Student: The target is molybdopterin-guanine dinucleotide biosynthesis protein B from Archaeoglobi: MIILSIVGSSGSGKTTLIEKLVPELAKMGYRVAVVKHAHKGFEVDVKGKDSQRIFDAGADVAVVSEEKVAIFRRISLQDILKLFQDYDIVLLEGFSKLHFPKIALDNREYENVVFRYNGNFEDVLSFITSLLKSDSRGKT

The starting minibinder is: MRKIIDVEPEYIKHNGLLVIAKIKFDDGTTQLYPLLYKSKEEVDKKFPTKQDLIDHLQKLENER

Computed backbone of the complex, before any changes:
Amino acid sequence: MIILSIVGSSGSGKTTLIEKLVPELAKMGYRVAVVKHAHKGFEVDVKGKDSQRIFDAGADVAVVSEEKVAIFRRISLQDILKLFQDYDIVLLEGFSKLHFPKIALDNREYENVVFRYNGNFEDVLSFITSLLKSDSRGKT
Amino acid sequence: MRKIIDVEPEYIKHNGLLVIAKIKFDDGTTQLYPLLYKSKEEVDKKFPTKQDLIDHLQKLENER
Repeated sequence: MIILSIVGSSGSGKTTLIEKLVPELAKMGYRVAVVKHAHKGFEVDVKGKDSQRIFDAGADVAVVSEEKVAIFRRISLQDILKLFQDYDIVLLEGFSKLHFPKIALDNREYENVVFRYNGNFEDVLSFITSLLKSDSRGKT
Repeated sequence: MRKIIDVEPEYIKHNGLLVIAKIKFDDGTTQLYPLLYKSKEEVDKKFPTKQDLIDHLQKLENER
């Protein structure tokens, strides 16, 4: 499993890059998960008010539809990464203060930058896939 | 916390030196952790032994 943080200032294109990466990596046969850092919290939708109230009352909550499930739990990033341990790659959107290897979309200083995105999608895709190929060669 | 029992580094030139550390944990899991440095000389100074690289990576694992 590889964990990479996509980091950069607001409006730097983090979400856009992830939206482009996910389908390409999936076409190559990789299982991809994404974990987003929501600094000010988040809301699922307008109907999520009831789910939020029940969660605030102390329950774990699941909201189920035909397409997808949302789960509200009081767990850590470490617990979420364990949930995804069978995935080939986990992309973190943000978490810039943590020590994870980073793809930087701006010129700011971050700990453990391994790639600075230059606007060329094929370059960052090739970099990520070279890492994924190295991981598969080490599996014996 | 998982304990690192071994690391297998791979070195690739990529705007400096990319150290691709394949980590083996005591629970039988593995993780690939890329690190980018300016040169082999910097890497040799920071991690003169395998244990120095393990210690660095274990610190990062404990901070997660």

Tutor: Every structure and binding effect here is computed, not measured.

Student: What does E10L do to the binder?

Tutor: E10, on strand 1, hydrogen-bonds to target S134. The edit is predicted to be very damaging, and no reliable bound arrangement emerges. Leucine's side chain cannot hydrogen-bond, which suggests this spot needs a polar partner.

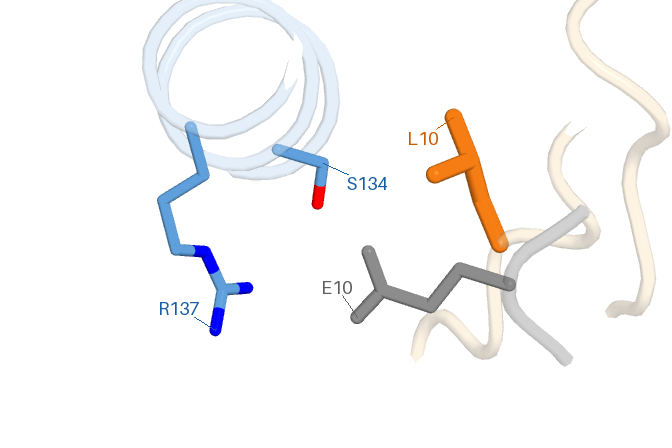
E10L beside S134 and R137, with the old side chain gray, the new one orange and target residues blue. Only one of the repeated predictions is pictured each time, with dashes for its possible hydrogen bonds; only those that persist from model to model count as bonds in the text.

Student: What about L36F, on strand 3?

Tutor: L36 rests against target V114. With phenylalanine the design is predicted to bind more weakly, and its placement becomes uncertain. The rigid ring may be too bulky for the space leucine fills.

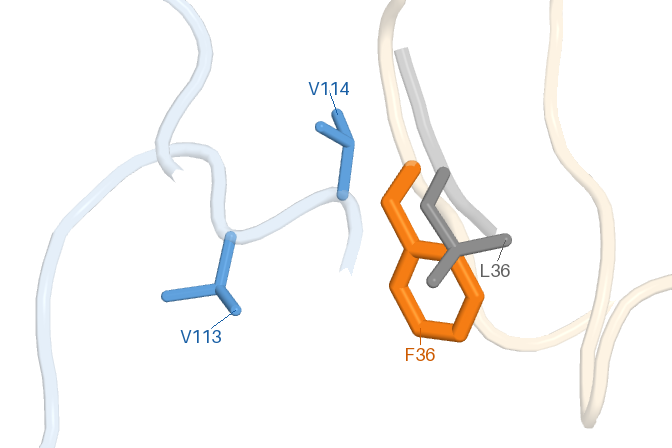
L36F with target V113 and V114.

Student: And Y33I, on the same strand?

Tutor: Y33 lies against target P101 and hydrogen-bonds to target N112 and the H99 backbone. The calculation strongly disfavors isoleucine and gives no trustworthy pose. A short, branched side chain lacks both the ring and the hydroxyl, and this round cannot separate those losses.

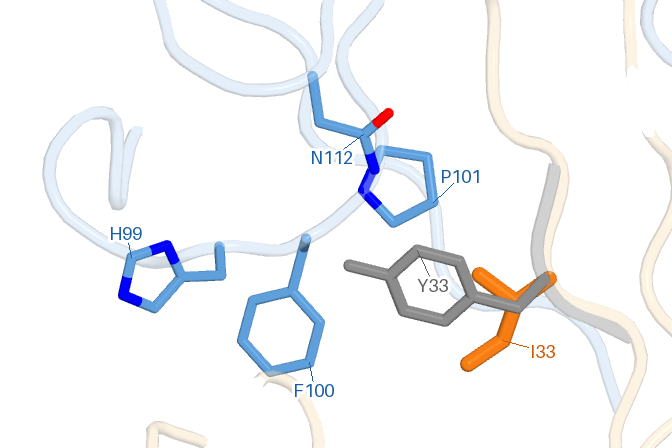
Y33I laid onto the earlier design's pose, with target H99, F100, P101 and N112.

Student: How does H14I fare?

Tutor: H14 reaches from a loop to target F115 and F127. Replacing it is predicted to weaken binding greatly, leaving no dependable model of the complex. A flat ring may suit these two aromatic neighbors better than a branched chain does.

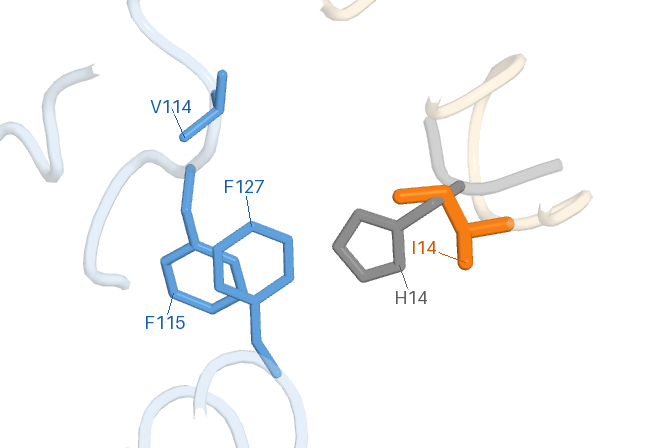
H14I with target V114, F115 and F127.

Student: What happens with L18V?

Tutor: L18, on strand 2, contacts target F127. Valine is predicted to be tolerated but brings no gain, so the starting design remains the template, the best so far on which each edit is made. V18 only grazes target F127 and L131, so close packing here seems dispensable.

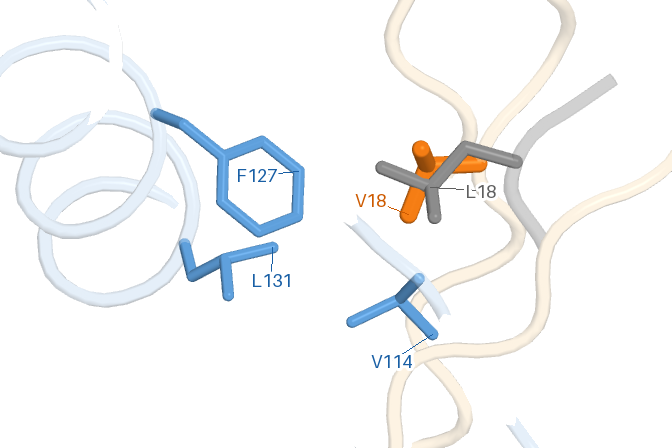
L18V with target V114, F127 and L131.

Student: And R64Q, at the binder's C-terminus?

Tutor: R64 leans on target F100. This edit is predicted to strengthen binding and enters the template. Q64 keeps that contact, adds one with target H99, and hydrogen-bonds through its backbone to target Q78. A shorter, neutral side chain may let the tail settle closer.

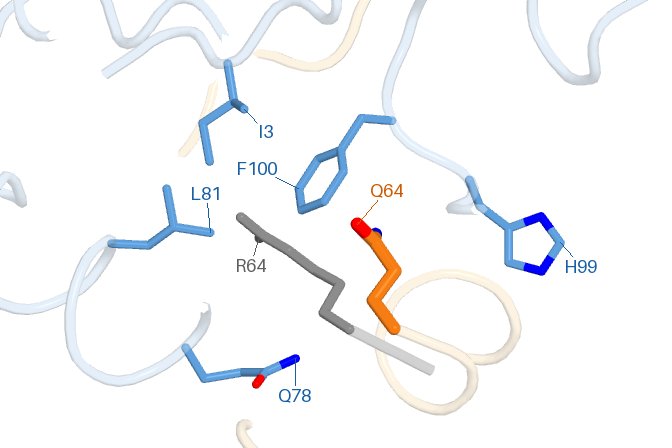
R64Q with target Q78, H99 and F100.

Student: What does L35Y do?

Tutor: L35, on strand 3, only brushes target N112 and V114. Tyrosine is disfavored by the calculation and is dropped. It engages those residues no better, and although some contacts appear elsewhere, binder E63 loses its hydrogen bond and packing with target H99. That indirect loss may be the cost.

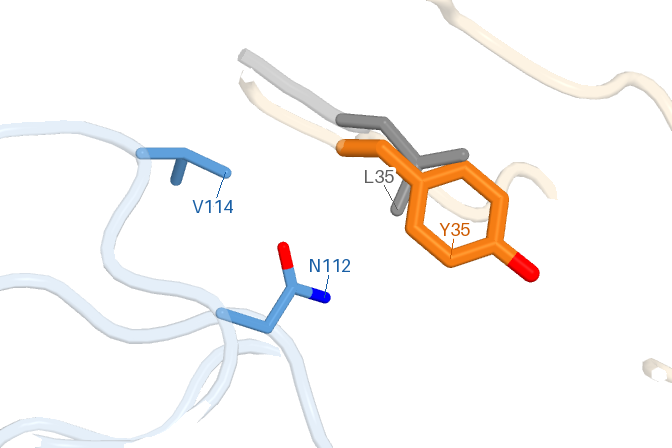
L35Y with target N112 and V114.

Student: What about T30Y?

Tutor: T30, also on strand 3, makes glancing contact with target M1. Predicted binding is about the same, so the template keeps threonine. The tyrosine hardly meets M1 either, and its extra bulk apparently goes unused.

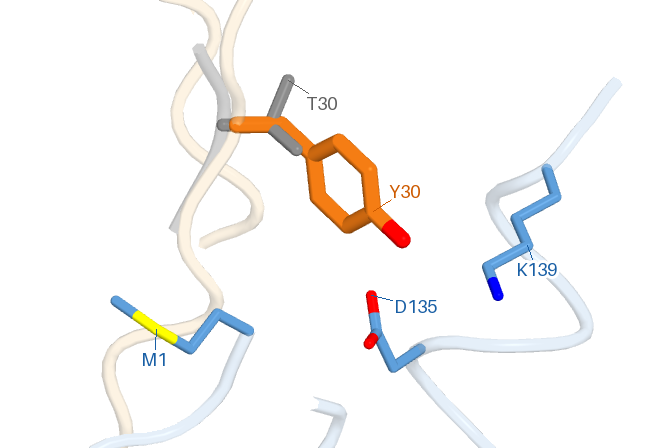
T30Y with target M1, D135 and K139.

Student: And I20L, on strand 2?

Tutor: I20 sits against L131 in a target helix. Leucine is predicted to be advantageous and is carried forward. It contacts the same residue, while binder T30 gains a backbone hydrogen bond with target M1. Moving the side chain's branch point outward may help the sheet seat itself.

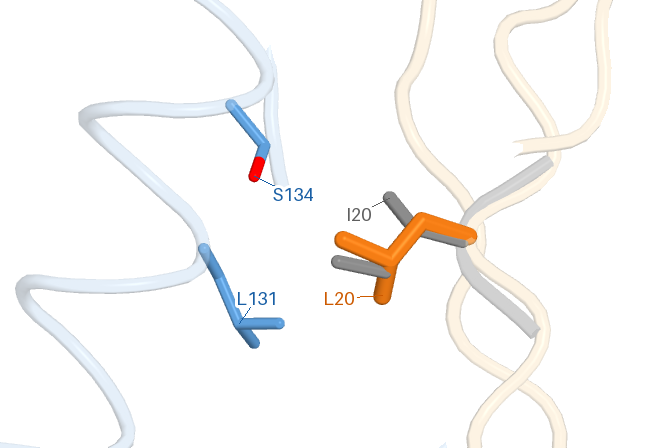
I20L with target L131 and S134.

Student: How does Q31L compare with that template?

Tutor: Q31, on strand 3, skims target M1 and I3. The edit is predicted to be tolerated, without benefit, and is not kept. Leucine packs against both residues, but the backbone bond from binder T30 to M1 disappears, so gain and loss may cancel.

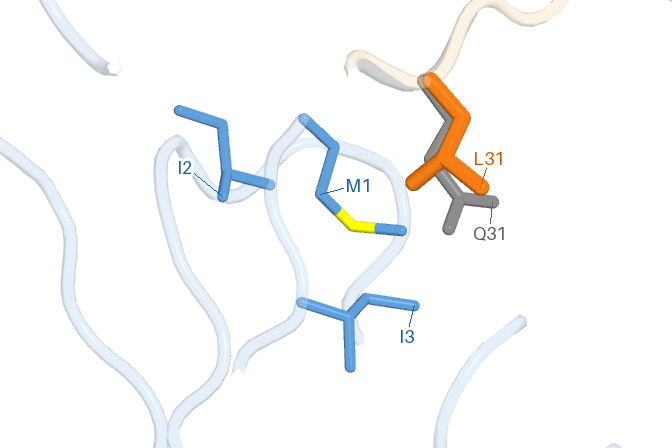
Q31L with target M1, I2 and I3.

Student: What happens with Y33R?

Tutor: In this template, Y33 contacts target P101 and hydrogen-bonds to the target's H99 backbone. The arginine variant is predicted to bind far more weakly. It keeps both interactions, so the contacts don't explain the result. Since isoleucine also fares badly, the aromatic ring may be what matters.

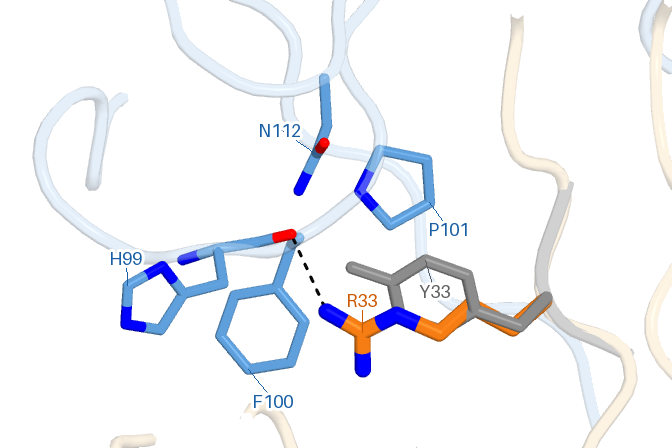
Y33R with target H99, F100, P101 and N112.

Student: And L32H?

Tutor: L32, on strand 3, pairs backbone to backbone with target M1 and nestles against target I2, S134 and D135. Histidine is predicted to be highly damaging. It retains the pairing and hydrogen-bonds to D135, but loses I2 and S134, while binder L20 leaves target L131 and binder T30 loses its bond to M1. The new polar contact probably cannot repay the lost hydrophobic packing.

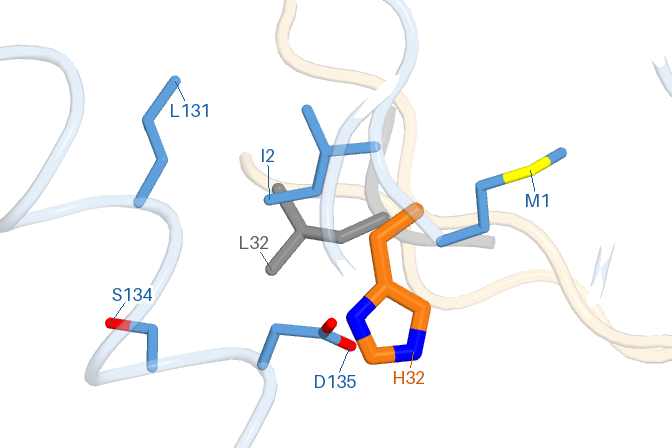
L32H with target M1, I2, L131, S134 and D135.

Student: What about L32I?

Tutor: It replaces the same leucine, with the same contacts, and the calculation strongly disfavors it too. Isoleucine holds on to target M1, I2 and D135 but not S134. Binder T30 again loses its backbone bond, and binder P34 parts from target V114. Hydrophobicity alone seems insufficient here, and leucine's shape probably counts.

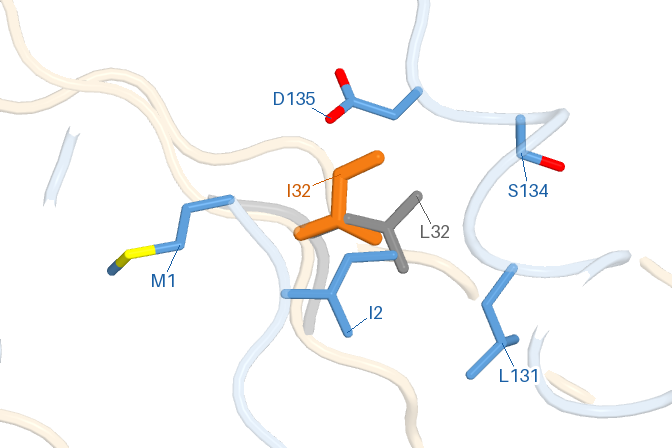
L32I with target M1, I2, L131, S134 and D135.

Student: How does L18S turn out?

Tutor: L18 now touches target V114 as well as F127. Serine is predicted to weaken binding severely, and the binder cannot be placed with confidence. Given that valine is tolerated in an earlier template, the position seems to accept a smaller hydrophobic side chain but not a tiny polar one.

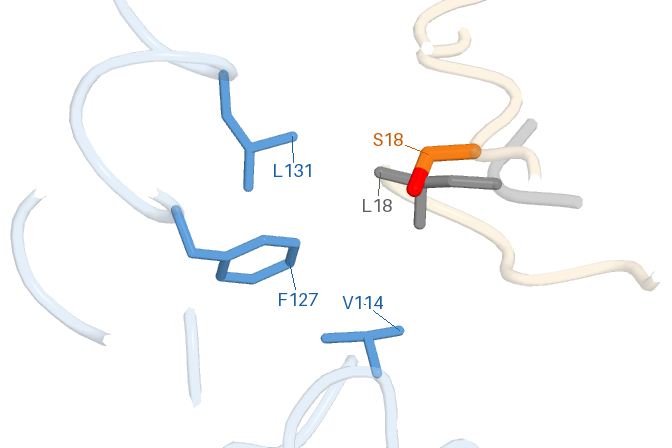
L18S with target V114, F127 and L131.

Student: And K22H, on strand 2?

Tutor: K22 hydrogen-bonds to the backbone of target S134, with its positive charge near target R137. The histidine variant is predicted to bind more tightly and becomes the template. H22 packs against S134 instead. Being mostly neutral, it probably relieves repulsion from R137, which may outweigh losing binder L18's contact with target V114 and binder T30's bond to target M1.

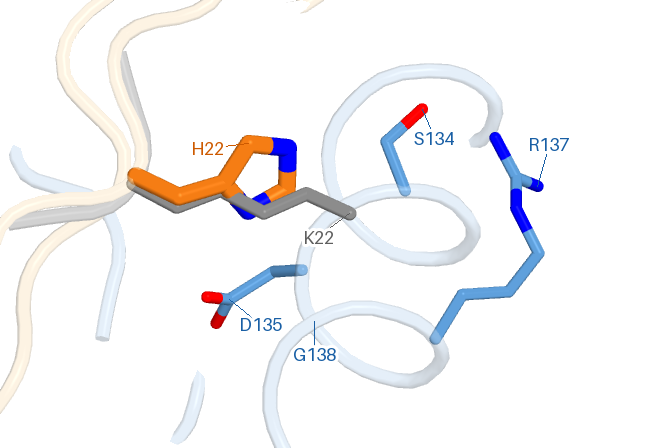
K22H with target S134, D135, R137 and G138.

Student: What does Y33F do?

Tutor: Here Y33 rests on target P101 and hydrogen-bonds to target N112 and the H99 backbone. Phenylalanine is favored by the calculation and joins the template. It gives up both hydrogen bonds but stays on P101. Among other shifts, binder L18 and T30 recover their lost contacts, and binder Q64 bonds to the H99 backbone. Alongside the isoleucine and arginine rounds, this suggests that the ring matters and the hydroxyl is expendable.

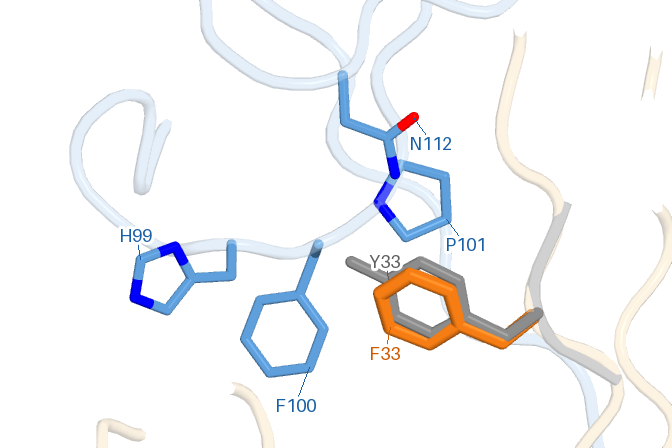
Y33F with target H99, F100, P101 and N112.

Student: And L60Y, on helix 2?

Tutor: L60 lies against target H99. The calculation shows little change, so leucine stays. Tyrosine keeps that contact and adds hydrogen bonds to target E111 and N112. However, binder P34 loses its bond to N112, and binder Q64 its bonds to the target backbone at H99 and F100, so this looks like an even trade.

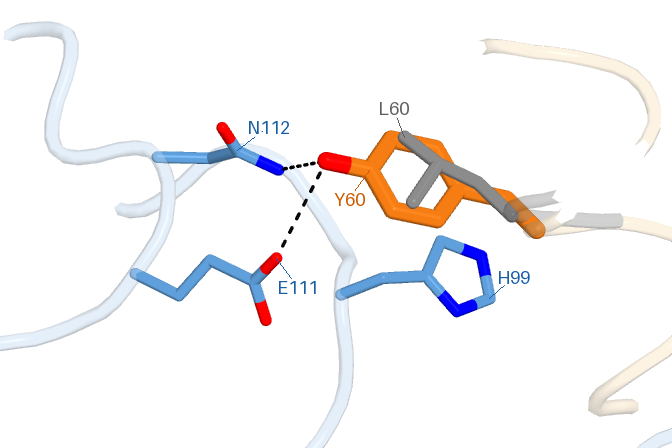
L60Y with target H99, E111 and N112.

Student: Which design comes out best overall?

Tutor: The one carrying I20L+K22H+Y33F+R64Q, which is predicted to bind far more tightly than the start and has a confidently modelled interface: MRKIIDVEPEYIKHNGLLVLAHIKFDDGTTQLFPLLYKSKEEVDKKFPTKQDLIDHLQKLENEQ

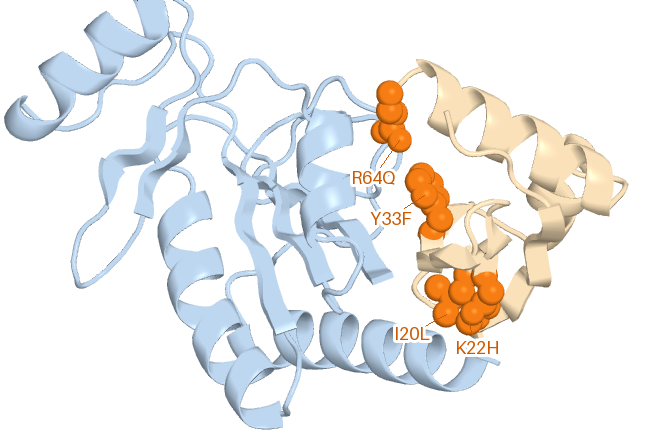
The final complex, with the target pale blue, the binder pale orange and side chains that differ from the start as orange spheres.

Student: So what does this target want from a binder?

Tutor: The predictions favor a strand that pairs with target M1 through the backbones of binder T30 and L32, supported by well-fitted nonpolar side chains. That means leucine at 32 against target I2, leucine at 20 against target L131, and phenylalanine at 33 against target P101. Around target V114, F115 and F127, they favor keeping the binder's H14 and L36, with leucine or valine at 18.

At the edges, they prefer glutamate at 10, which forms a salt bridge with target R137 in the final model, histidine over lysine at 22 near that same arginine, and glutamine over arginine at 64, beside target H99 and F100.

They argue against losing the ring at binder position 14 or 33, placing histidine or isoleucine at 32, serine at 18 or leucine at 10, and adding aromatic bulk at 35 or 36. Tyrosine at 30 or 60 and leucine at 31 offer no predicted gain, even where they make new contacts.